# A nanobody on the BP74 N-terminal domain

The surface this nanobody covers on the BP74 N-terminal domain-containing protein is a patchwork of loops, helices and strands, with acidic side chains set among aromatic rings and small alanines. Every structure and outcome here comes from prediction, and no binding has been measured.

Target: MEEAYFEVIDAWEDTLIIKLIDPIRIQEARDILAGRETEKTHVMGTVVKQPADYNPGWSYHLSPFSIQFFATAIEVCDGAFRDVEKYLEEVCGAFLPNCVFCPWASRLTKEVYIGDVPSDRII

Starting nanobody: EVQLVESGGGLVEAGGSLRLSCVASGLTSSKLDMAWFRQVPGQEREFVSHIRWFGGSTYYADSVKGRFTISRDNAKNAMYLQMNELKPDDTAVYYCAAVEGYPSYIREPEAYDFWGQGTQVTVSS

In silico complex, binder last:
Amino acid sequence: MEEAYFEVIDAWEDTLIIKLIDPIRIQEARDILAGRETEKTHVMGTVVKQPADYNPGWSYHLSPFSIQFFATAIEVCDGAFRDVEKYLEEVCGAFLPNCVFCPWASRLTKEVYIGDVPSDRII
Amino acid sequence: EVQLVESGGGLVEAGGSLRLSCVASGLTSSKLDMAWFRQVPGQEREFVSHIRWFGGSTYYADSVKGRFTISRDNAKNAMYLQMNELKPDDTAVYYCAAVEGYPSYIREPEAYDFWGQGTQVTVSS
């Protein structure tokens, strides 16, 4: 029924677009952006090793069904967006062995709309 | 270039405590992840502890959890390792290590670009 898209930034200031399809998660994301939620603000999800149209700068995306917000750093799934790209063949194996990615330095920055995603910034 | 200087090593009886310090200089950025490693002659360097610059998350080798505490003081560009309940097996040269950025593999020595000269810790029985 509902879908919404959000920009996420990491410690390297790289950006990733996530898609949310659960109204509960969409409201949680809006609460984070509004400052109403201040603890469970970090993004986690399952890596899909295929690009998504809304996220053309990366060879992967986070499964919209898997996205949650969390508070406490978890070493085994922590990392950077660029490292998932760099080591993509190792993801779900030696890197991120359960396909779960939980970049603790991740922060939501804004809600975006389809057609506003800057595809010309793919490099 | 970033330079790291360790201090605080020495001889201590089993069950005792020591506090190691690492002072960084030559910083071009405050975005340094820092770690402690240790090495016994004839063995590879062993991960001890790591502290993130972003958010201050801390990680420990299983062998030191609950006994060692890593901390940092950004105003002094310093990192510390409080070592309690020391055992003879903790005897090693302890190295301070650092890297700019946010490494995904924090337990591997190859993740770190800058290293101190080491400080000897000897735990007598």

Residues are numbered sequentially along each chain, without an antibody numbering scheme. Each step edits the running best, the leading design so far, and is judged against it.

## CDR2 and the target's D78

We begin with G56D, at a CDR2 glycine that has no steady contact with the target. How does it compare with the running best? It probably underperforms, and the model cannot place the binder with confidence. Contacts do not explain this, though the loop may need glycine's flexibility.

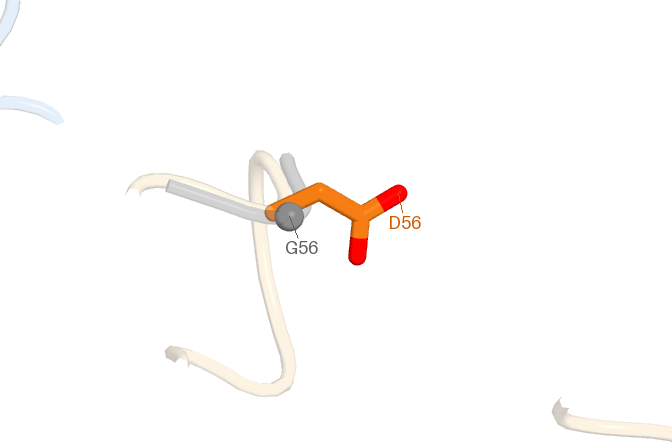
G56D, with no target residue near enough to draw; close-ups show old side chains in gray, new ones in orange and target residues in blue. In every panel, a dashed line is a polar contact in that particular model; the text counts only contacts that most of the models share.

The binder's R52 forms a salt bridge with the target's D78. Does R52T weaken the interaction? Yes, it is predicted to weaken it greatly, and no reliable binding arrangement emerges. Threonine, short and neutral, presumably cannot replace that charge pair.

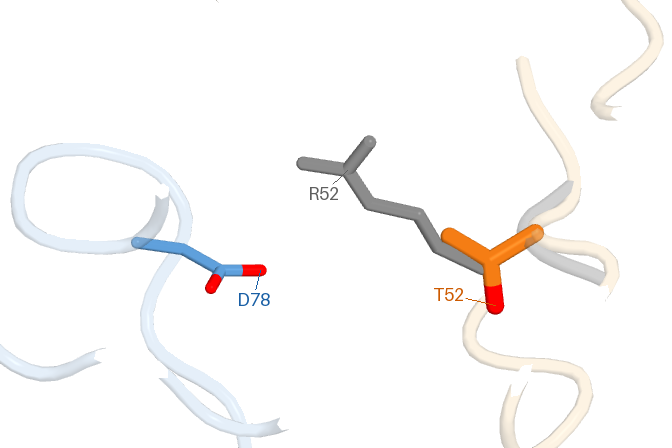
R52T beside the target's D78, with the variant laid onto the earlier design's pose.

The binder's S57 just grazes the target's A73 and W104. Would S57D be expected to raise or lower binding? Lower it, most likely by a lot, with the binder's position left uncertain. A carboxylate is probably unwelcome beside these nonpolar groups on an already acidic surface.

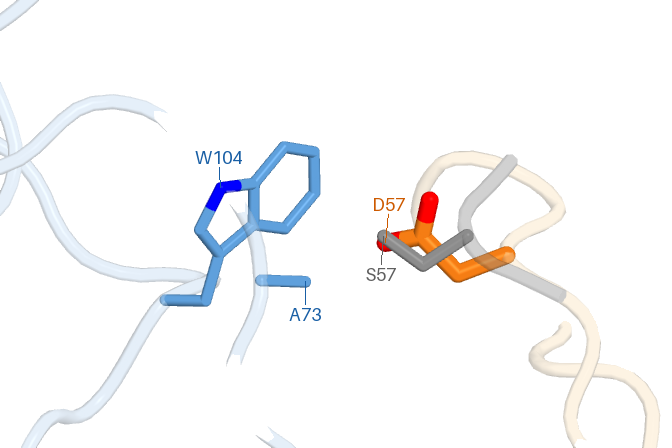
S57D with the target's A73 and W104.

## The acidic patch from E75 to D83

In CDR3, S104 hydrogen-bonds to the target's D83 and packs against both D83 and F95. Does the S104G variant hold on as well as before? No, its predicted hold is far weaker, and it finds no convincing pose. Glycine gives up the hydroxyl and may also loosen the loop.

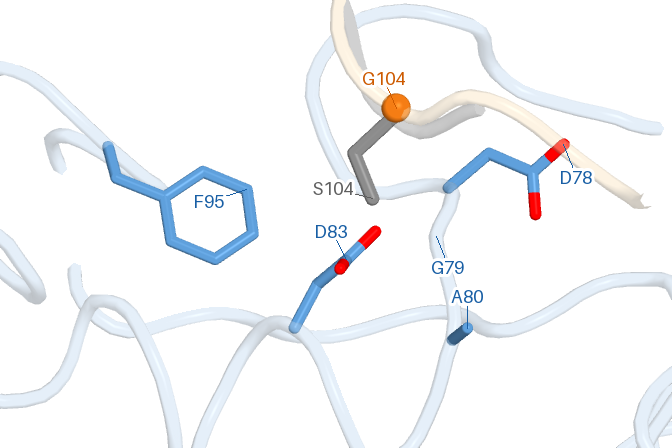
S104G laid onto the earlier design's pose, near the target's A80, D83 and F95.

Return to the binder's R52 and its bridge to the target's D78. What impact does R52K, which keeps the positive charge, have on binding? Strongly negative, the prediction says, again without a dependable pose. Taken with threonine, this suggests that charge is not enough and that arginine's reach and flat, hydrogen-bonding tip matter.

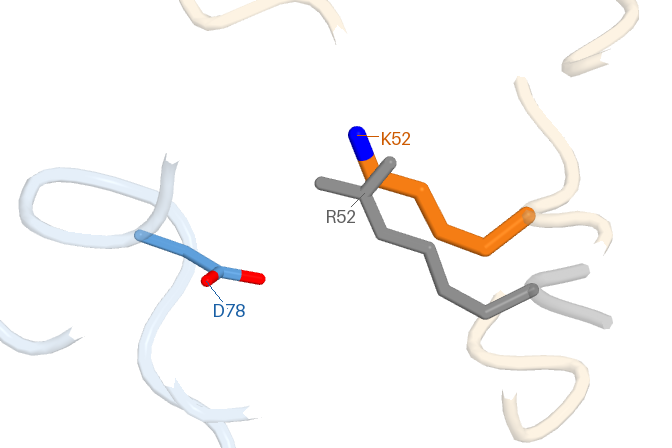
R52K beside the target's D78.

The binder's P103 brushes the target's D83, while its I106 packs against the target's E75. How does P103K/I106H compare with the running best? It probably falls far short, and the model settles on no trustworthy complex. Losing proline's rigidity or isoleucine's nonpolar shape could be responsible; the two cannot be separated here.

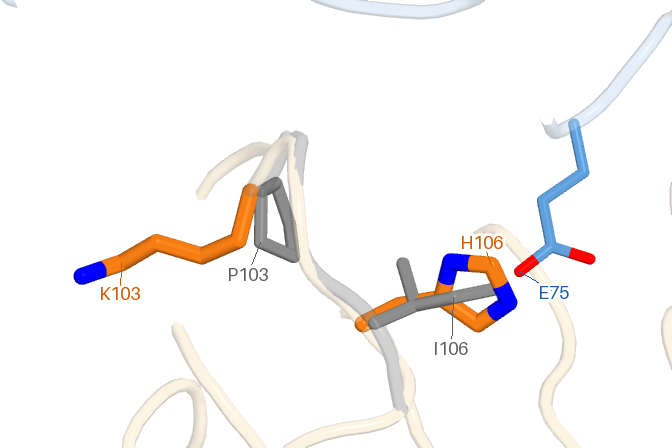
P103K/I106H laid onto the earlier design's pose, with the target's E75.

Consider again the binder's S57, at the edge of the target's A73 and W104. Does S57A weaken the interaction? No, the modelled interaction tightens, and S57A is carried forward. A57 packs against the target's W104, although the binder's F54 loses its packing there. The binder's Y59 also gains packing on the target's A73 and I74 and a hydrogen bond to D78. Unlike aspartate, a small nonpolar group seems to let this stretch settle against the target.

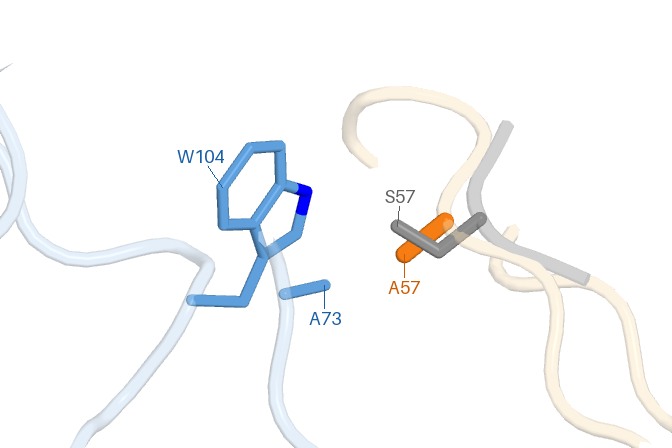
S57A with the target's A73 and W104.

## CDR3 along E75, Y87 and F95

The binder's I106 still rests on the target's E75. Would I106P be expected to raise or lower binding? Lower it, and probably by a wide margin. Proline hardly reaches E75. The binder's H50 gains a hydrogen bond to that glutamate, but its Y59 stops packing on the target's A73, I74 and D78. Proline may reshape the loop enough to disturb its neighbours.

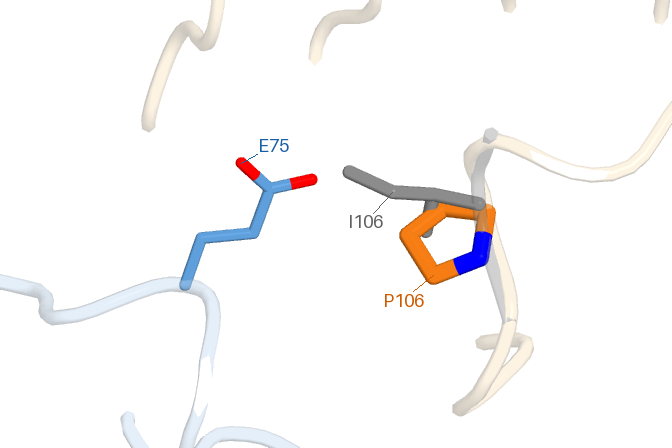
I106P beside the target's E75.

The binder's S104 now hydrogen-bonds to the target's A80 backbone as well as D83, and its I106 lies against E75. Does S104P/I106F hold on as well? No, it is predicted to hold far less well. P104 packs on the target's D83, Y87 and F95, and F106 on E75, but serine's hydrogen bonds vanish and the binder's Y59 loses the same packing as in the last step. Either edit could be responsible, though proline's inability to donate a hydrogen bond is a plausible cost.

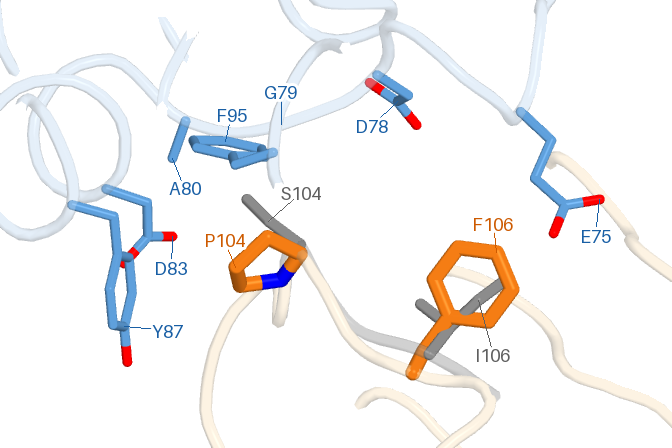
S104P/I106F among the target's E75, A80, D83, Y87 and F95.

The binder's Y105 packs against the target's Y87 and F95 and hydrogen-bonds to E90, while its I106 covers the target's E75. How would you describe the impact of Y105S/I106V on binding? Negative, most likely. V106 still packs on E75, but S105 makes no lasting contact, and the binder's Y59 slips off the target's I74. The missing ring is the likelier cause, though neither edit is tested alone.

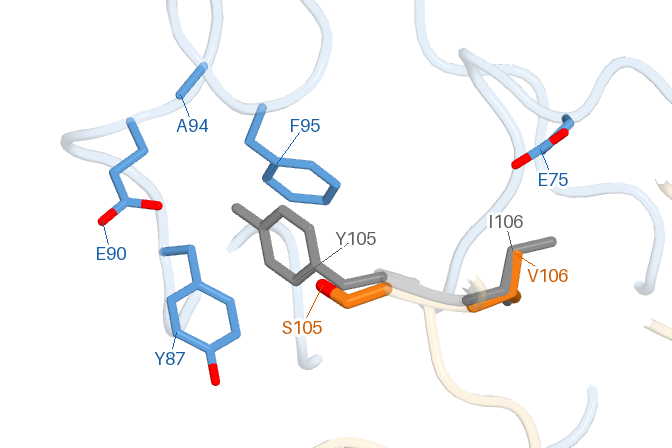
Y105S/I106V with the target's E75, Y87, E90 and F95.

The binder's E110, also in CDR3, has no steady contact with the target. How does E110S measure up against the running best? It probably outperforms it, and the edit is kept. S110 makes no steady contact either, so contacts offer no explanation. Removing a negative charge may ease the approach to an acidic surface.

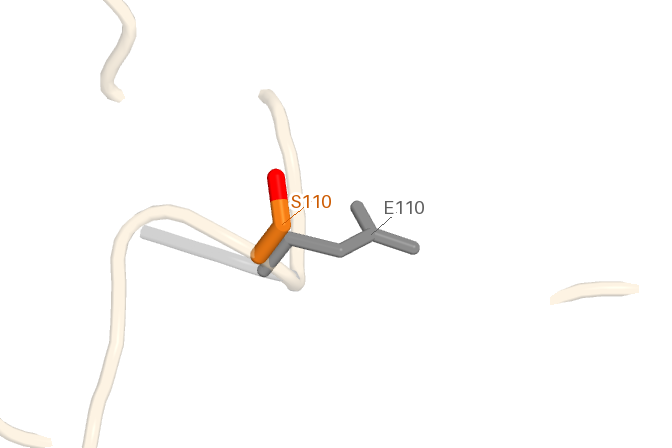
E110S, with no target residue close enough to draw.

The binder's R107 forms a salt bridge with the target's E75. Does R107G weaken the interaction? Yes, severely in the prediction, which yields no credible placement. Glycine presumably leaves E75 without its countercharge and makes the loop more mobile.

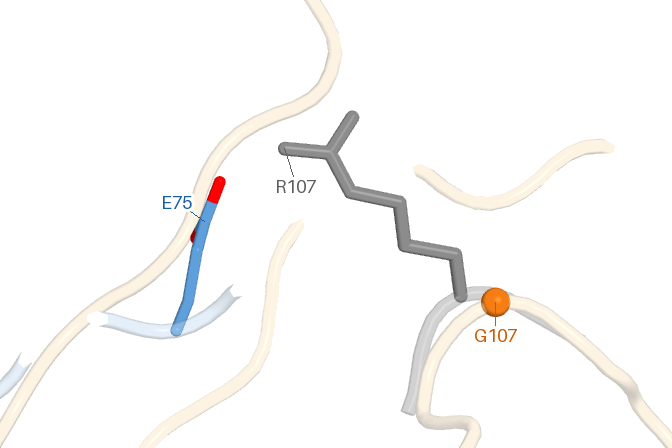
R107G beside the target's E75.

The binder's Y102 packs on the target's A11, D78, G79 and A105 and hydrogen-bonds to D78; its Y105 meets the target's Y87, F95 and E90. Would Y102S/Y105G be expected to raise or lower binding? Lower it sharply, most likely. S102 only skims the target around A11, G79 and A105, and G105 has no stable contact. Small residues apparently cannot fill the space of these rings, though we cannot divide the cost between them.

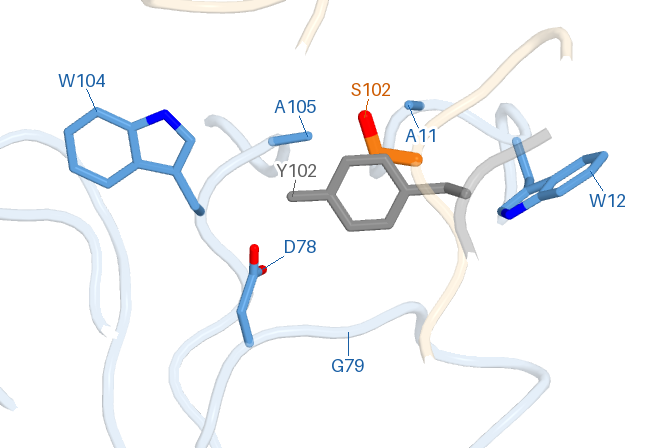
Y102S with the target's A11, W12, D78, G79, W104 and A105.

## The surfaces around the target's W104 and F95

The binder's G55 lightly touches the target's W104, and its Y105 still lies on the target's Y87 and F95, bonded to E90. Does G55Q/Y105F hold on as well as before? Yes, and even better by prediction, so both edits are carried forward. Q55 hydrogen-bonds to the target's H42 and packs on W104. F105 keeps the aromatic packing without the bond to E90, suggesting that the ring matters more than the hydroxyl. Glutamine's new contacts may supply the gain, but no variant isolates them.

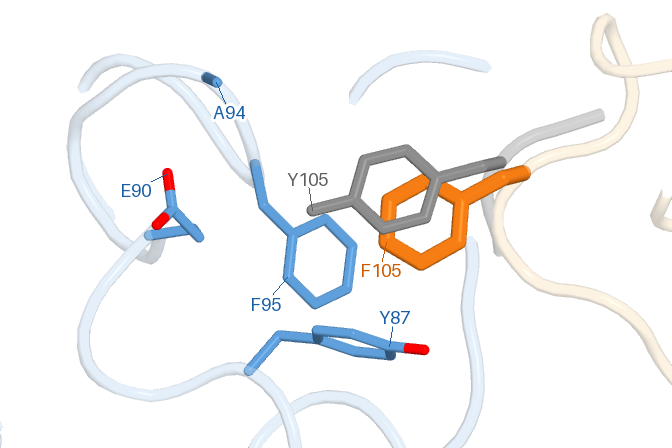
Y105F with the target's Y87, E90, A94 and F95.

The binder's W53 packs on the target's A11, and its R107 pairs with the target's E75. What is the impact of W53Q/R107N on binding? Heavily negative, most likely. Q53 has no steady contact, N107 scarcely meets E75, and the salt bridge from the binder's K31 to the target's E13 disappears. This fits the need for arginine suggested by R107G, though losing tryptophan may contribute too.

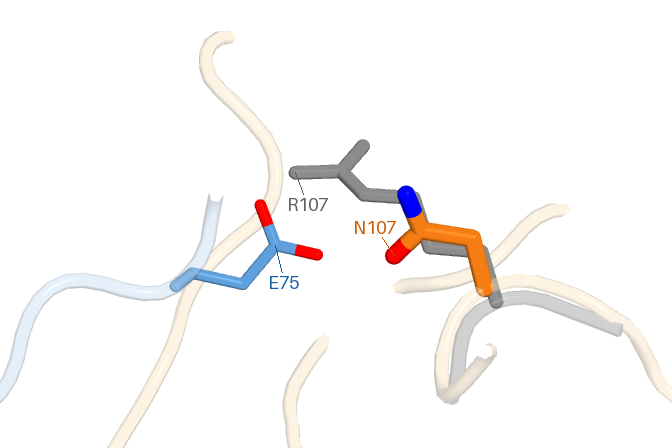
R107N beside the target's E75.

The binder's S104 remains hydrogen-bonded to the target's A80 and D83. How does S104R compare with the running best? It probably underperforms. R104 packs on the target's D83, Y87 and F95 and forms a salt bridge with E90, yet serine's hydrogen bonds are gone. The binder also loses K31's bridge to E13, Y59's packing on D78 and F105's packing on Y87. Alongside glycine and proline, this points to a site suited to a small hydrogen-bond donor.

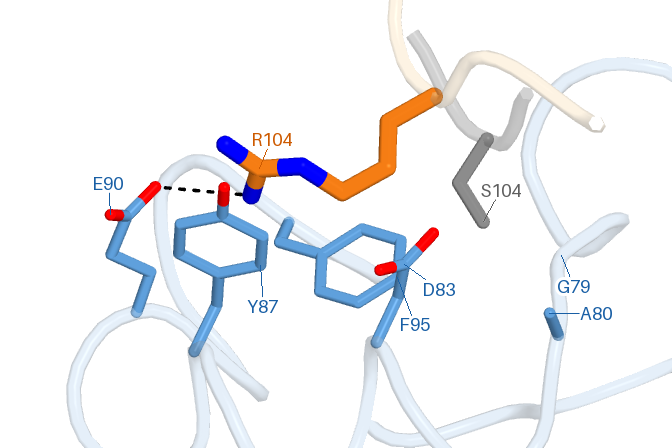
S104R among the target's A80, D83, Y87, E90 and F95.

The binder's Y59 lies across the target's A73, I74, E75 and D78 and hydrogen-bonds to D78. Does Y59I weaken the interaction? Yes, the predicted loss is large, and the binder's placement becomes uncertain. Isoleucine is nonpolar, but it lacks the broad ring and hydroxyl that seem to suit this patch.

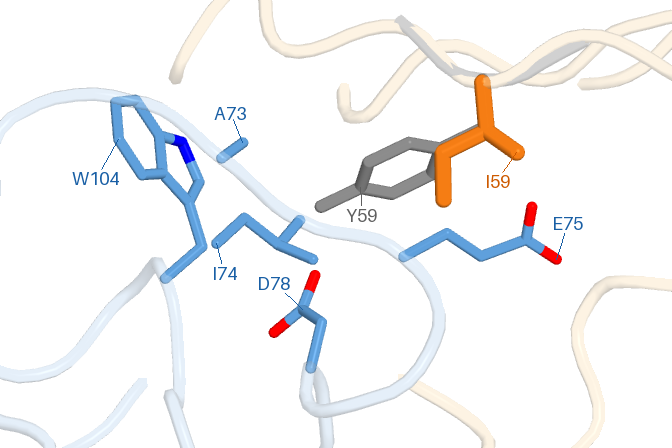
Y59I laid onto the earlier design's pose, with the target's A73, I74, E75, D78 and W104.

## The whole interface

The best design overall carries G55Q/S57A/Y105F/E110S. It is predicted to bind far better than the starting nanobody, with a confidently modelled interface.

Final nanobody: EVQLVESGGGLVEAGGSLRLSCVASGLTSSKLDMAWFRQVPGQEREFVSHIRWFQGATYYADSVKGRFTISRDNAKNAMYLQMNELKPDDTAVYYCAAVEGYPSFIREPSAYDFWGQGTQVTVSS

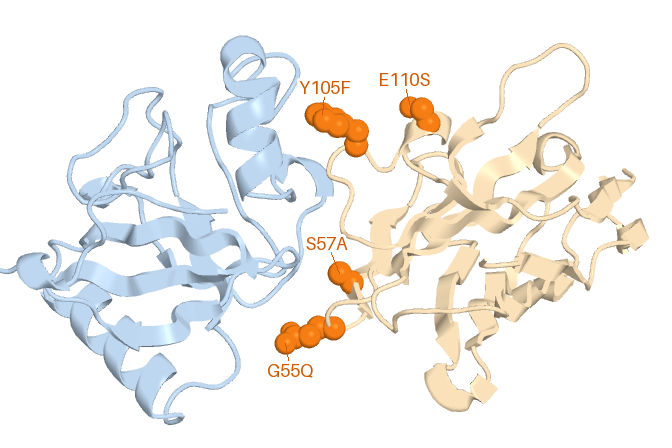
The final complex, with the target pale blue, the binder pale orange and side chains that differ from the start shown as orange spheres.

What does this target want from a binder? The predictions favor precise partners for its acids: arginine at binder position 52 for D78, arginine at 107 for E75, and serine at 104 for D83 and the A80 backbone. The binder's K31 also pairs with the target's E13, though it is never edited.

They favor rings on the neighbouring surfaces: tyrosine at binder position 59 over the target's A73 to E75 and D78, tyrosine at 102 between its A11 and G79, and an aromatic at 105 against its Y87 and F95. The evidence for 102 and 105 comes from paired edits. Isoleucine suits binder position 106, and alanine at 57 suits the target's W104, which the binder's F54 and Q55 also cover. Neutral serine is preferred to glutamate at binder position 110.

The predictions argue against aspartate at binder positions 56 and 57, proline at 106, shortening either arginine, stripping away the rings, and trading the hydrogen bonds of the binder's S104 for bulk.